Mutations in a minibinder designed against a Chromatiaceae response regulator

The target was a Chromatiaceae response regulator containing a CheY-like receiver domain and an HTH DNA-binding domain, represented by this sequence, which may cover only one domain: MPDRLDRFRISPIRVLIAEDEALLRTAVAELLPQVAGSVVKVVSTCATRSQMLRDTRHLRPDVVLVDLRMPDRDGLLCTLGGAETIAALQRQWTEVRVICLSVHAEPDLVRACLDAGAAGYLGKGVLPEELWRAVRSVALGGRYVEPMLQARLDMHIAGAEAEVRSQLLAGRRGDVLRLLLEGHSPAEIAATLPITKKYVDKKIAEIKALLGVDTTIRIYRLCRELGLVDD

The starting design was an 88-residue helical minibinder: MSRWGKRYRMAREALVEYARIASNPKSEEDIERATRIFASLYMAMLALKAIPPDSPEALRRFEKLLRVFKELVRRYGTPSQRRRVERI

Here is the predicted structure of the unmutated complex.
Amino acid sequence: MPDRLDRFRISPIRVLIAEDEALLRTAVAELLPQVAGSVVKVVSTCATRSQMLRDTRHLRPDVVLVDLRMPDRDGLLCTLGGAETIAALQRQWTEVRVICLSVHAEPDLVRACLDAGAAGYLGKGVLPEELWRAVRSVALGGRYVEPMLQARLDMHIAGAEAEVRSQLLAGRRGDVLRLLLEGHSPAEIAATLPITKKYVDKKIAEIKALLGVDTTIRIYRLCRELGLVDD
Amino acid sequence: MSRWGKRYRMAREALVEYARIASNPKSEEDIERATRIFASLYMAMLALKAIPPDSPEALRRFEKLLRVFKELVRRYGTPSQRRRVERI
Repeated sequence: MPDRLDRFRISPIRVLIAEDEALLRTAVAELLPQVAGSVVKVVSTCATRSQMLRDTRHLRPDVVLVDLRMPDRDGLLCTLGGAETIAALQRQWTEVRVICLSVHAEPDLVRACLDAGAAGYLGKGVLPEELWRAVRSVALGGRYVEPMLQARLDMHIAGAEAEVRSQLLAGRRGDVLRLLLEGHSPAEIAATLPITKKYVDKKIAEIKALLGVDTTIRIYRLCRELGLVDD
Repeated sequence: MSRWGKRYRMAREALVEYARIASNPKSEEDIERATRIFASLYMAMLALKAIPPDSPEALRRFEKLLRVFKELVRRYGTPSQRRRVERI
């Protein structure tokens, strides 16, 4: 059957599929062109990380669909986190768009993959139409996270921020934090509460640990982002 | 063997493995493995359905395979998995 766009052919979206499980790899490679037609072309399928990196170098696909649990080369289980695999691709080819395809829906993993530069994240059981929607969106420069995963991620982030805020404001730590944010020195805080300066320094260290920072000036910036500072 | 036939054979083999693990998981690792096989089978059934088989006999083989998959998921799957296979 002739392609109805043959005369005005648009270059297809070139997709590489990296998945070690043969049943899933072949199913995805068939389903994607079935729903997208000639707009998409699967240019390679790979079962290992080494093959994925080699084929990405040679073929320069627009989109890589990747299972983050592939073996490396010699049949070894992939022990690197999904974020490291994405970072390896992005370190060399910033123009290549990466979609993670996974059975794992843990918000921390999804967030880590997106932070490492993934343009999308999908469950392995998504409908073929959603797979195509993700590939199309990502190829056009957008981002695509499966809506249920995005909603879970948003709730997780909101819950984690609320927990950190609650811990920051609790008890004497909260008293120290409020005075610190008002610009008081540790010595002034100690005199005001009153408590020892040693105890104040302990609470400041706890605040740094909760926020994941190593300086007092970064405490102020993050507390503004958490809504603890009125300006 | 045709490409459809190869995929059918692979799906059938995966279905046997799913039945073995999902019916009697012995660890958290078995439960996770059953979940991975489910995802592969689900996508494979969609692919087999989307590409017409070459013959009425191949179609009957697919329909039987799908019926067995749905029954195993009805018995051993999660509510979410059951809802997904019902739509195939």

The site on the target had a hydrophobic center, formed by Leu23, Leu24, Ala27 and Leu31 along a helix and bordered by the acidic Glu21 and Glu30. Beside it, a loop ran from Lys124 through Leu127 and led into Pro128. The binder laid its second helix across this surface, with support from its first and fourth helices. All structures and binding effects described here were predicted by computation, and none was measured experimentally.

Each mutant was made from, and compared with, the working design, meaning the best design up to that point. Mutated residues always belong to the binder.

The first mutant combined Arg7 to Lys, Ala14 to Leu and Ser40 to Gln, and predicted binding was greatly reduced. Arg7 had formed a salt bridge with target Glu30, and Ala14 had grazed target Leu23. Ser40 had hydrogen-bonded to target Glu21 while resting against Leu23 and Leu24. The mutant could not be placed reliably on the target. Larger side chains may have crowded the area around Leu23, but no single mutation could be blamed.

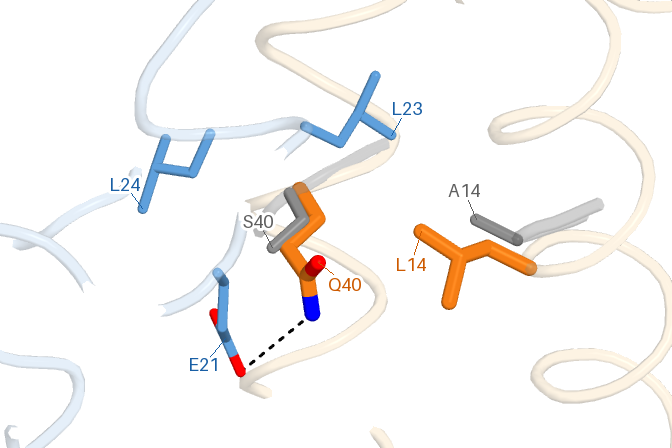
Ser40 to Gln and Ala14 to Leu are shown near target Glu21, Leu23 and Leu24, with old side chains in gray, new ones in orange and target residues in blue. Each close-up shows one of several predicted models, with close polar atoms joined by dashes; the discussion ignores those that don't recur across predictions.

Arg7 to Lys, Glu32 to Gln and Tyr42 to Arg were together predicted to be deleterious. Arg7 and Glu32 had paired with target Glu30 and Arg69, respectively, and Tyr42 had lain against target Gly125. No dependable bound structure emerged. Glycine leaves the backbone exposed, and a flat ring may cover it better than a flexible, charged chain, although this mutant did not isolate that effect.

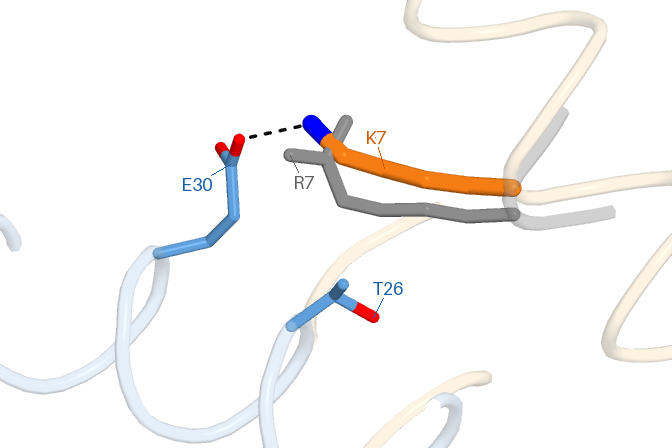
Arg7 to Lys is shown with target Thr26 and Glu30.

Met10 to Ile, on its own, was predicted to be strongly deleterious. Methionine had reached from the first helix to target Ala22 and Leu23, whereas with isoleucine the binding arrangement became uncertain. Both residues are hydrophobic, so shape was the likely problem: isoleucine branches next to the backbone and lacks methionine's reach and flexibility.

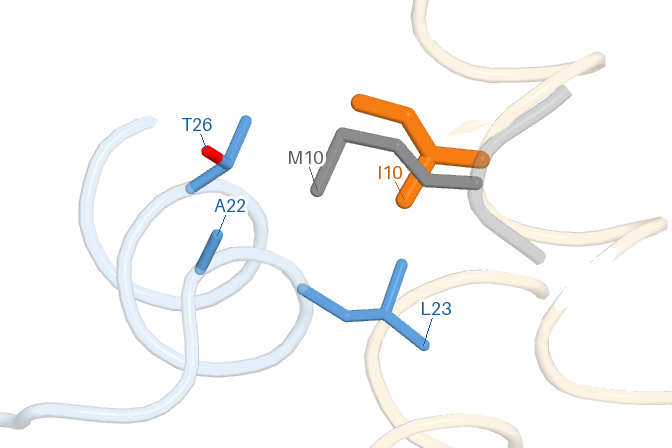
Met10 to Ile is shown with target Ala22, Leu23 and Thr26.

With Ala11 to Gly, Tyr42 to Lys and Leu46 to Met, predicted binding was reduced. Ala11 had just reached target Leu23, Tyr42 had covered target Gly125, and Leu46 had sat against target Leu31 and Pro128. The new contacts could not be established. A helix loosened by glycine, the missing ring or a poorer fit at position 46 could each have contributed.

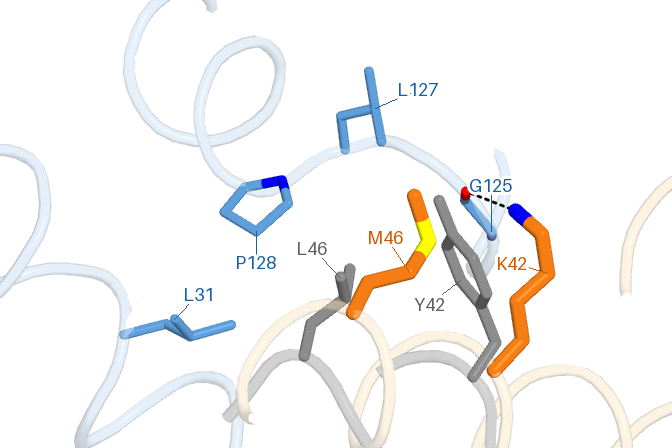
Leu46 to Met and Tyr42 to Lys are shown with target Leu31, Gly125, Leu127 and Pro128.

Glu32 to Gln alone left predicted binding essentially unchanged and was not kept. The salt bridge to target Arg69 disappeared, and glutamine found no lasting partner. Exposed salt bridges often contribute little, because water solvates the separated charges well. This result also suggested that the earlier loss involving Gln32 owed more to Lys7, Arg42 or both.

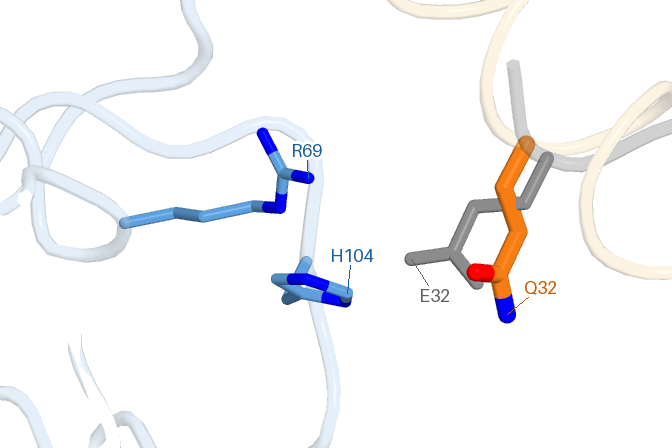
Glu32 to Gln is shown with target Arg69 and His104.

Changing Ala47 to Lys sharply reduced predicted binding. The alanine methyl group, on the second helix, had fitted against target Ala27 and Leu31. The mutant gave no trustworthy complex, probably because this close, nonpolar contact offered neither room for a long side chain nor compensation for burying its charge.

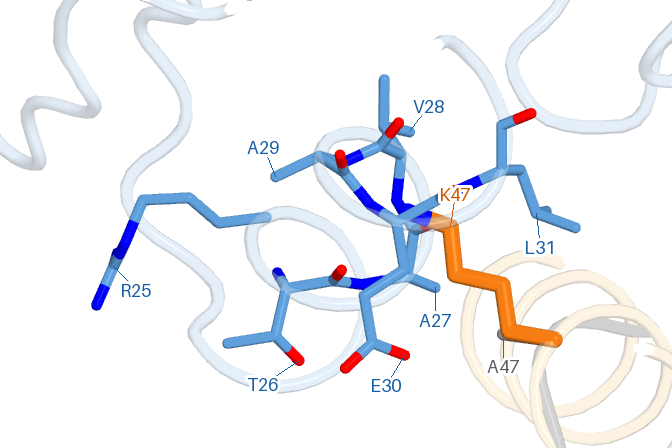
Ala47 to Lys is overlaid on the earlier design's pose, beside target residues Arg25 through Leu31.

Glu32 to Leu was predicted to be neutral, so the starting sequence remained the working design. Leucine exchanged the salt bridge with target Arg69 for a contact with target His104. Since acidic, polar and hydrophobic residues fared alike, position 32 appeared to contribute little.

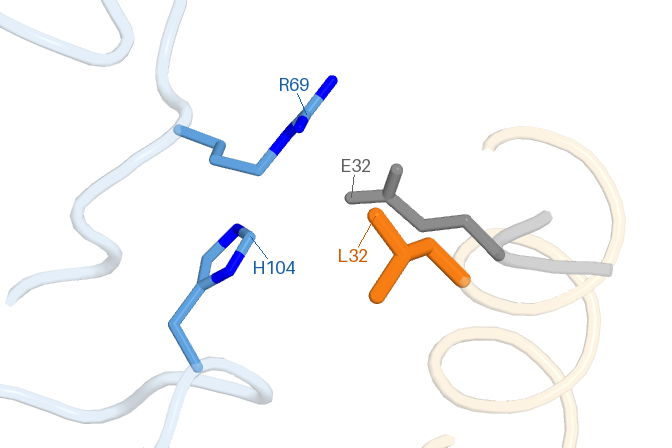
Glu32 to Leu is shown with target Arg69 and His104.

Ala39 to Tyr improved predicted binding and entered the working design. From the second helix, alanine had contacted only target Lys124. Tyrosine also reached Leu24 and Gly125 and hydrogen-bonded to the backbone of Val126. Nearby, binder Tyr42 shifted from target Gly125 to Leu127, and binder Met43 gained contact with target Pro128. The ring plausibly filled space that alanine had left open beside the target loop.

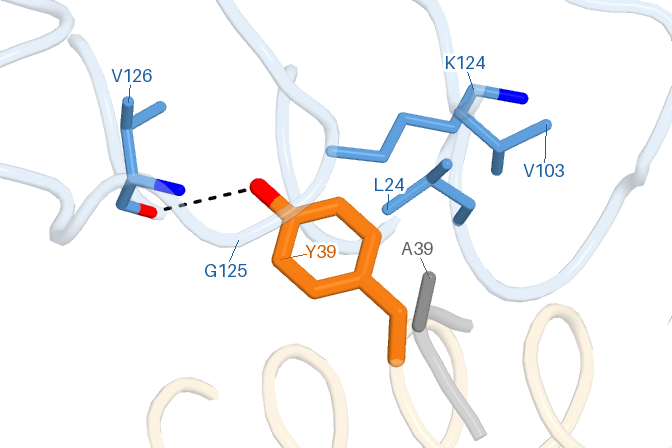
Ala39 to Tyr is shown with target Leu24, Val103, Lys124, Gly125 and Val126.

Arg7 to Pro was predicted to be deleterious. Arginine had lain against target Thr26 and made its salt bridge with Glu30, while proline only brushed these residues and Leu23. Binder Tyr39 also moved toward target Val103, losing its Leu24 contact and its hydrogen bond. Proline cannot donate a backbone hydrogen bond, so disturbance of the first helix may have mattered more than the lost contacts.

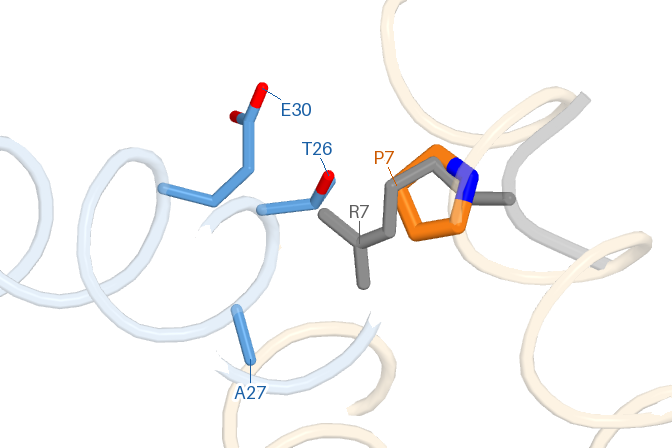
Arg7 to Pro is shown with target Thr26, Ala27 and Glu30.

After Arg87 to Met, predicted binding was about the same, and the mutation was set aside. This arginine in the fourth helix had made no persistent contact, and methionine only skimmed target Leu127. Little seemed to be at stake at this edge of the interface.

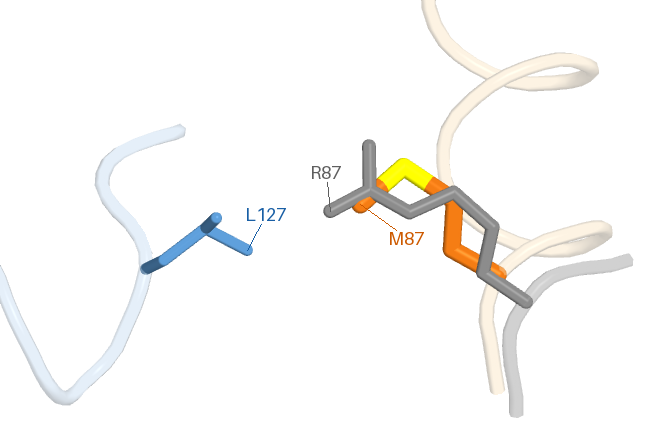
Arg87 to Met is shown with target Leu127.

The combination of Tyr39 to Arg, Ser40 to Tyr and Ala50 to Val was predicted to be strongly deleterious. Tyr39 had rested along the target loop, Ser40 against target Leu23 and Leu24, and Ala50 just within reach of target Gln34. Without a reliable model of the mutant complex, the causes remained conjecture. Arginine may have been repelled by target Lys124, and tyrosine may have been too large for the space serine had occupied.

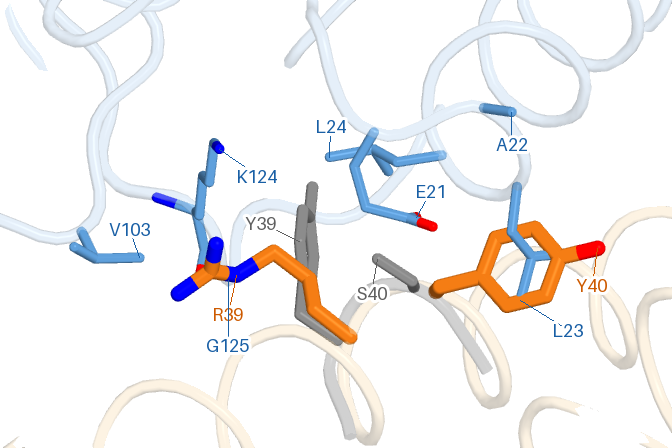
Tyr39 to Arg and Ser40 to Tyr are overlaid on the earlier design's pose, near target Glu21, Leu23, Leu24, Val103 and Lys124.

Predicted binding was reduced when Met10 to Gly, Tyr39 to Leu and Tyr42 to Trp were made together. Glycine kept only a trace of methionine's contact with target Leu23 and none with Ala22. Leu39 met target Val103 and Lys124 but lacked tyrosine's reach to Leu24, Gly125 and Val126. Trp42 spread over target Gly125, Val126 and Leu127, while binder Met43 lost target Pro128. The losses apparently outweighed any benefit from the broader ring.

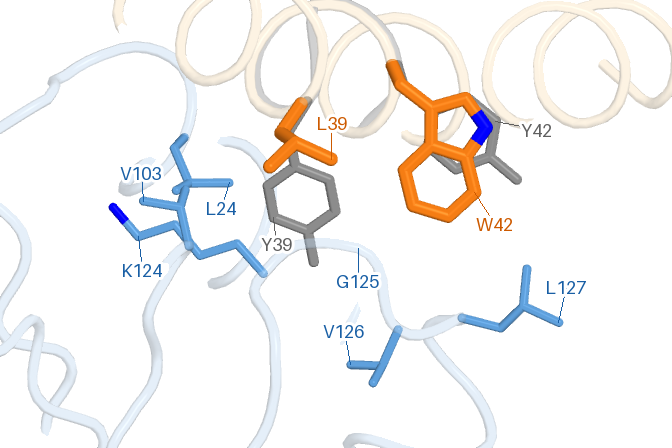
Tyr39 to Leu and Tyr42 to Trp are shown with target Leu24, Val103 and Lys124 through Leu127.

Leu46 to Phe was predicted to be strongly beneficial and was carried forward alongside Tyr39. Phenylalanine retained leucine's contacts with target Leu31 and Pro128 and added Leu127, suggesting that its larger face better joined the hydrophobic surfaces of the target's helix and loop. Binder Tyr42 returned to target Gly125 and hydrogen-bonded to its backbone. Binder Tyr39 gained target Val103 but gave up Leu24 and the hydrogen bond to Val126, so that bond appeared dispensable.

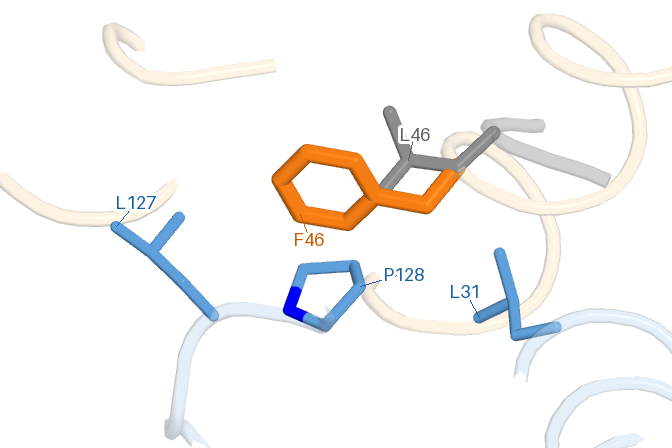
Leu46 to Phe is shown with target Leu31, Leu127 and Pro128.

Arg7 to Val, Tyr42 to His and Arg87 to Phe together improved predicted binding, and all three joined the working design. Valine lost the salt bridge to target Glu30 and made only glancing contacts. Histidine stayed on target Gly125 without the hydrogen bond. Phe87 scarcely reached target Leu127, against which Arg87 had by then settled. These local changes did not explain the gain. Elsewhere, binder Arg3, Met10 and Ala11 gained packing against target Glu30, Thr26 and Leu23, respectively, so the first helix may have seated better, but no one mutation could be credited.

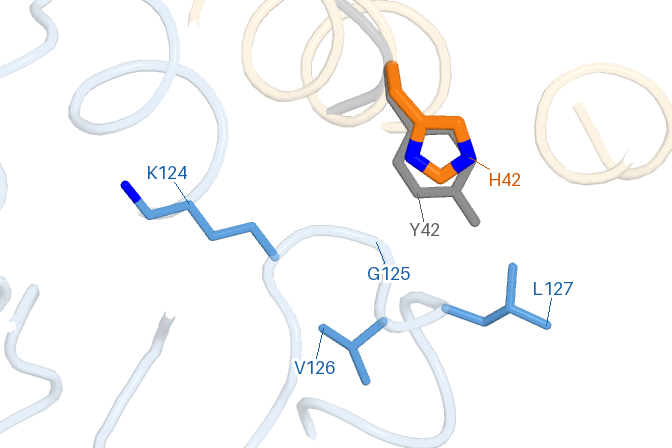
Tyr42 to His is shown with target Lys124, Gly125, Val126 and Leu127.

Ser40 to Asp was predicted to be neutral and was not adopted. Like serine, aspartate rested against target Leu23 and Leu24, but it brought a negative charge close to target Glu21. Binder Arg36 lost its salt bridge to that glutamate, and binder Leu41 lost contact with target Leu23. The contacts did not explain why this cost so little, though aspartate's compact size may have helped.

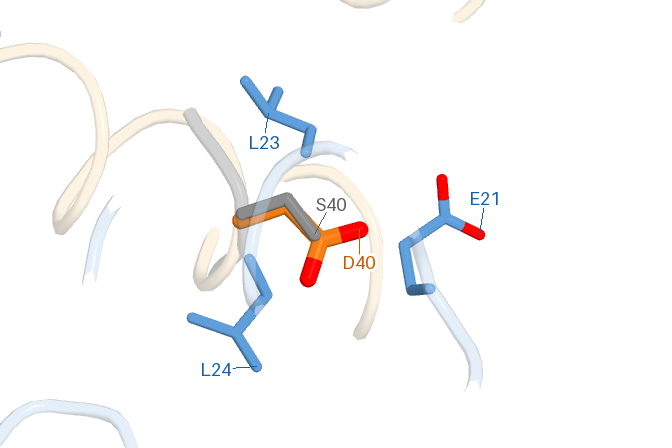
Ser40 to Asp is shown with target Glu21, Leu23 and Leu24.

The best design overall carried Arg7 to Val, Ala39 to Tyr, Tyr42 to His, Leu46 to Phe and Arg87 to Phe. Its interface was modelled with confidence, and its predicted binding was greatly improved over the start. Its sequence was: MSRWGKVYRMAREALVEYARIASNPKSEEDIERATRIFYSLHMAMFALKAIPPDSPEALRRFEKLLRVFKELVRRYGTPSQRRRVEFI

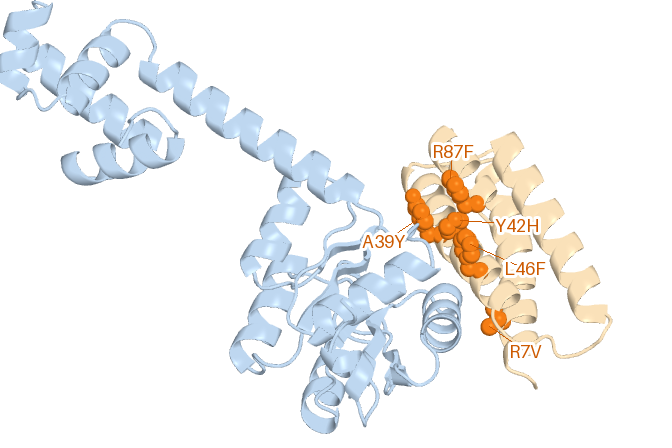
The whole final complex is shown with the target in pale blue, the binder in pale orange and the side chains that differ from the start as orange spheres.

Against this target, the predictions favored a helix that covered the hydrophobic center and extended aromatic side chains toward the neighboring loop. The clearest support was for binder Phe46, against target Leu31, Leu127 and Pro128, followed by binder Tyr39, against target Val103, Lys124 and Gly125. They also favored flexible Met10 over target Ala22 and Leu23, small Ala47 against target Ala27 and, less certainly, a compact residue at binder position 40 and a ring at 42.

Binder Met43 and Ala44 covered the center too, while binder Arg3 paired with target Glu30, Arg33 and Arg36 paired with target Glu21, and Arg84 hydrogen-bonded to the backbone of target Gly125, although none of these was tested by mutation. Binder positions 32 and 87 tolerated varied chemistry, and position 7 did not always need its salt bridge. The predictions argued against proline at 7, isoleucine at 10 and lysine at 47, and against combinations that placed a bulky residue at 40 or removed the ring at 39 or 42.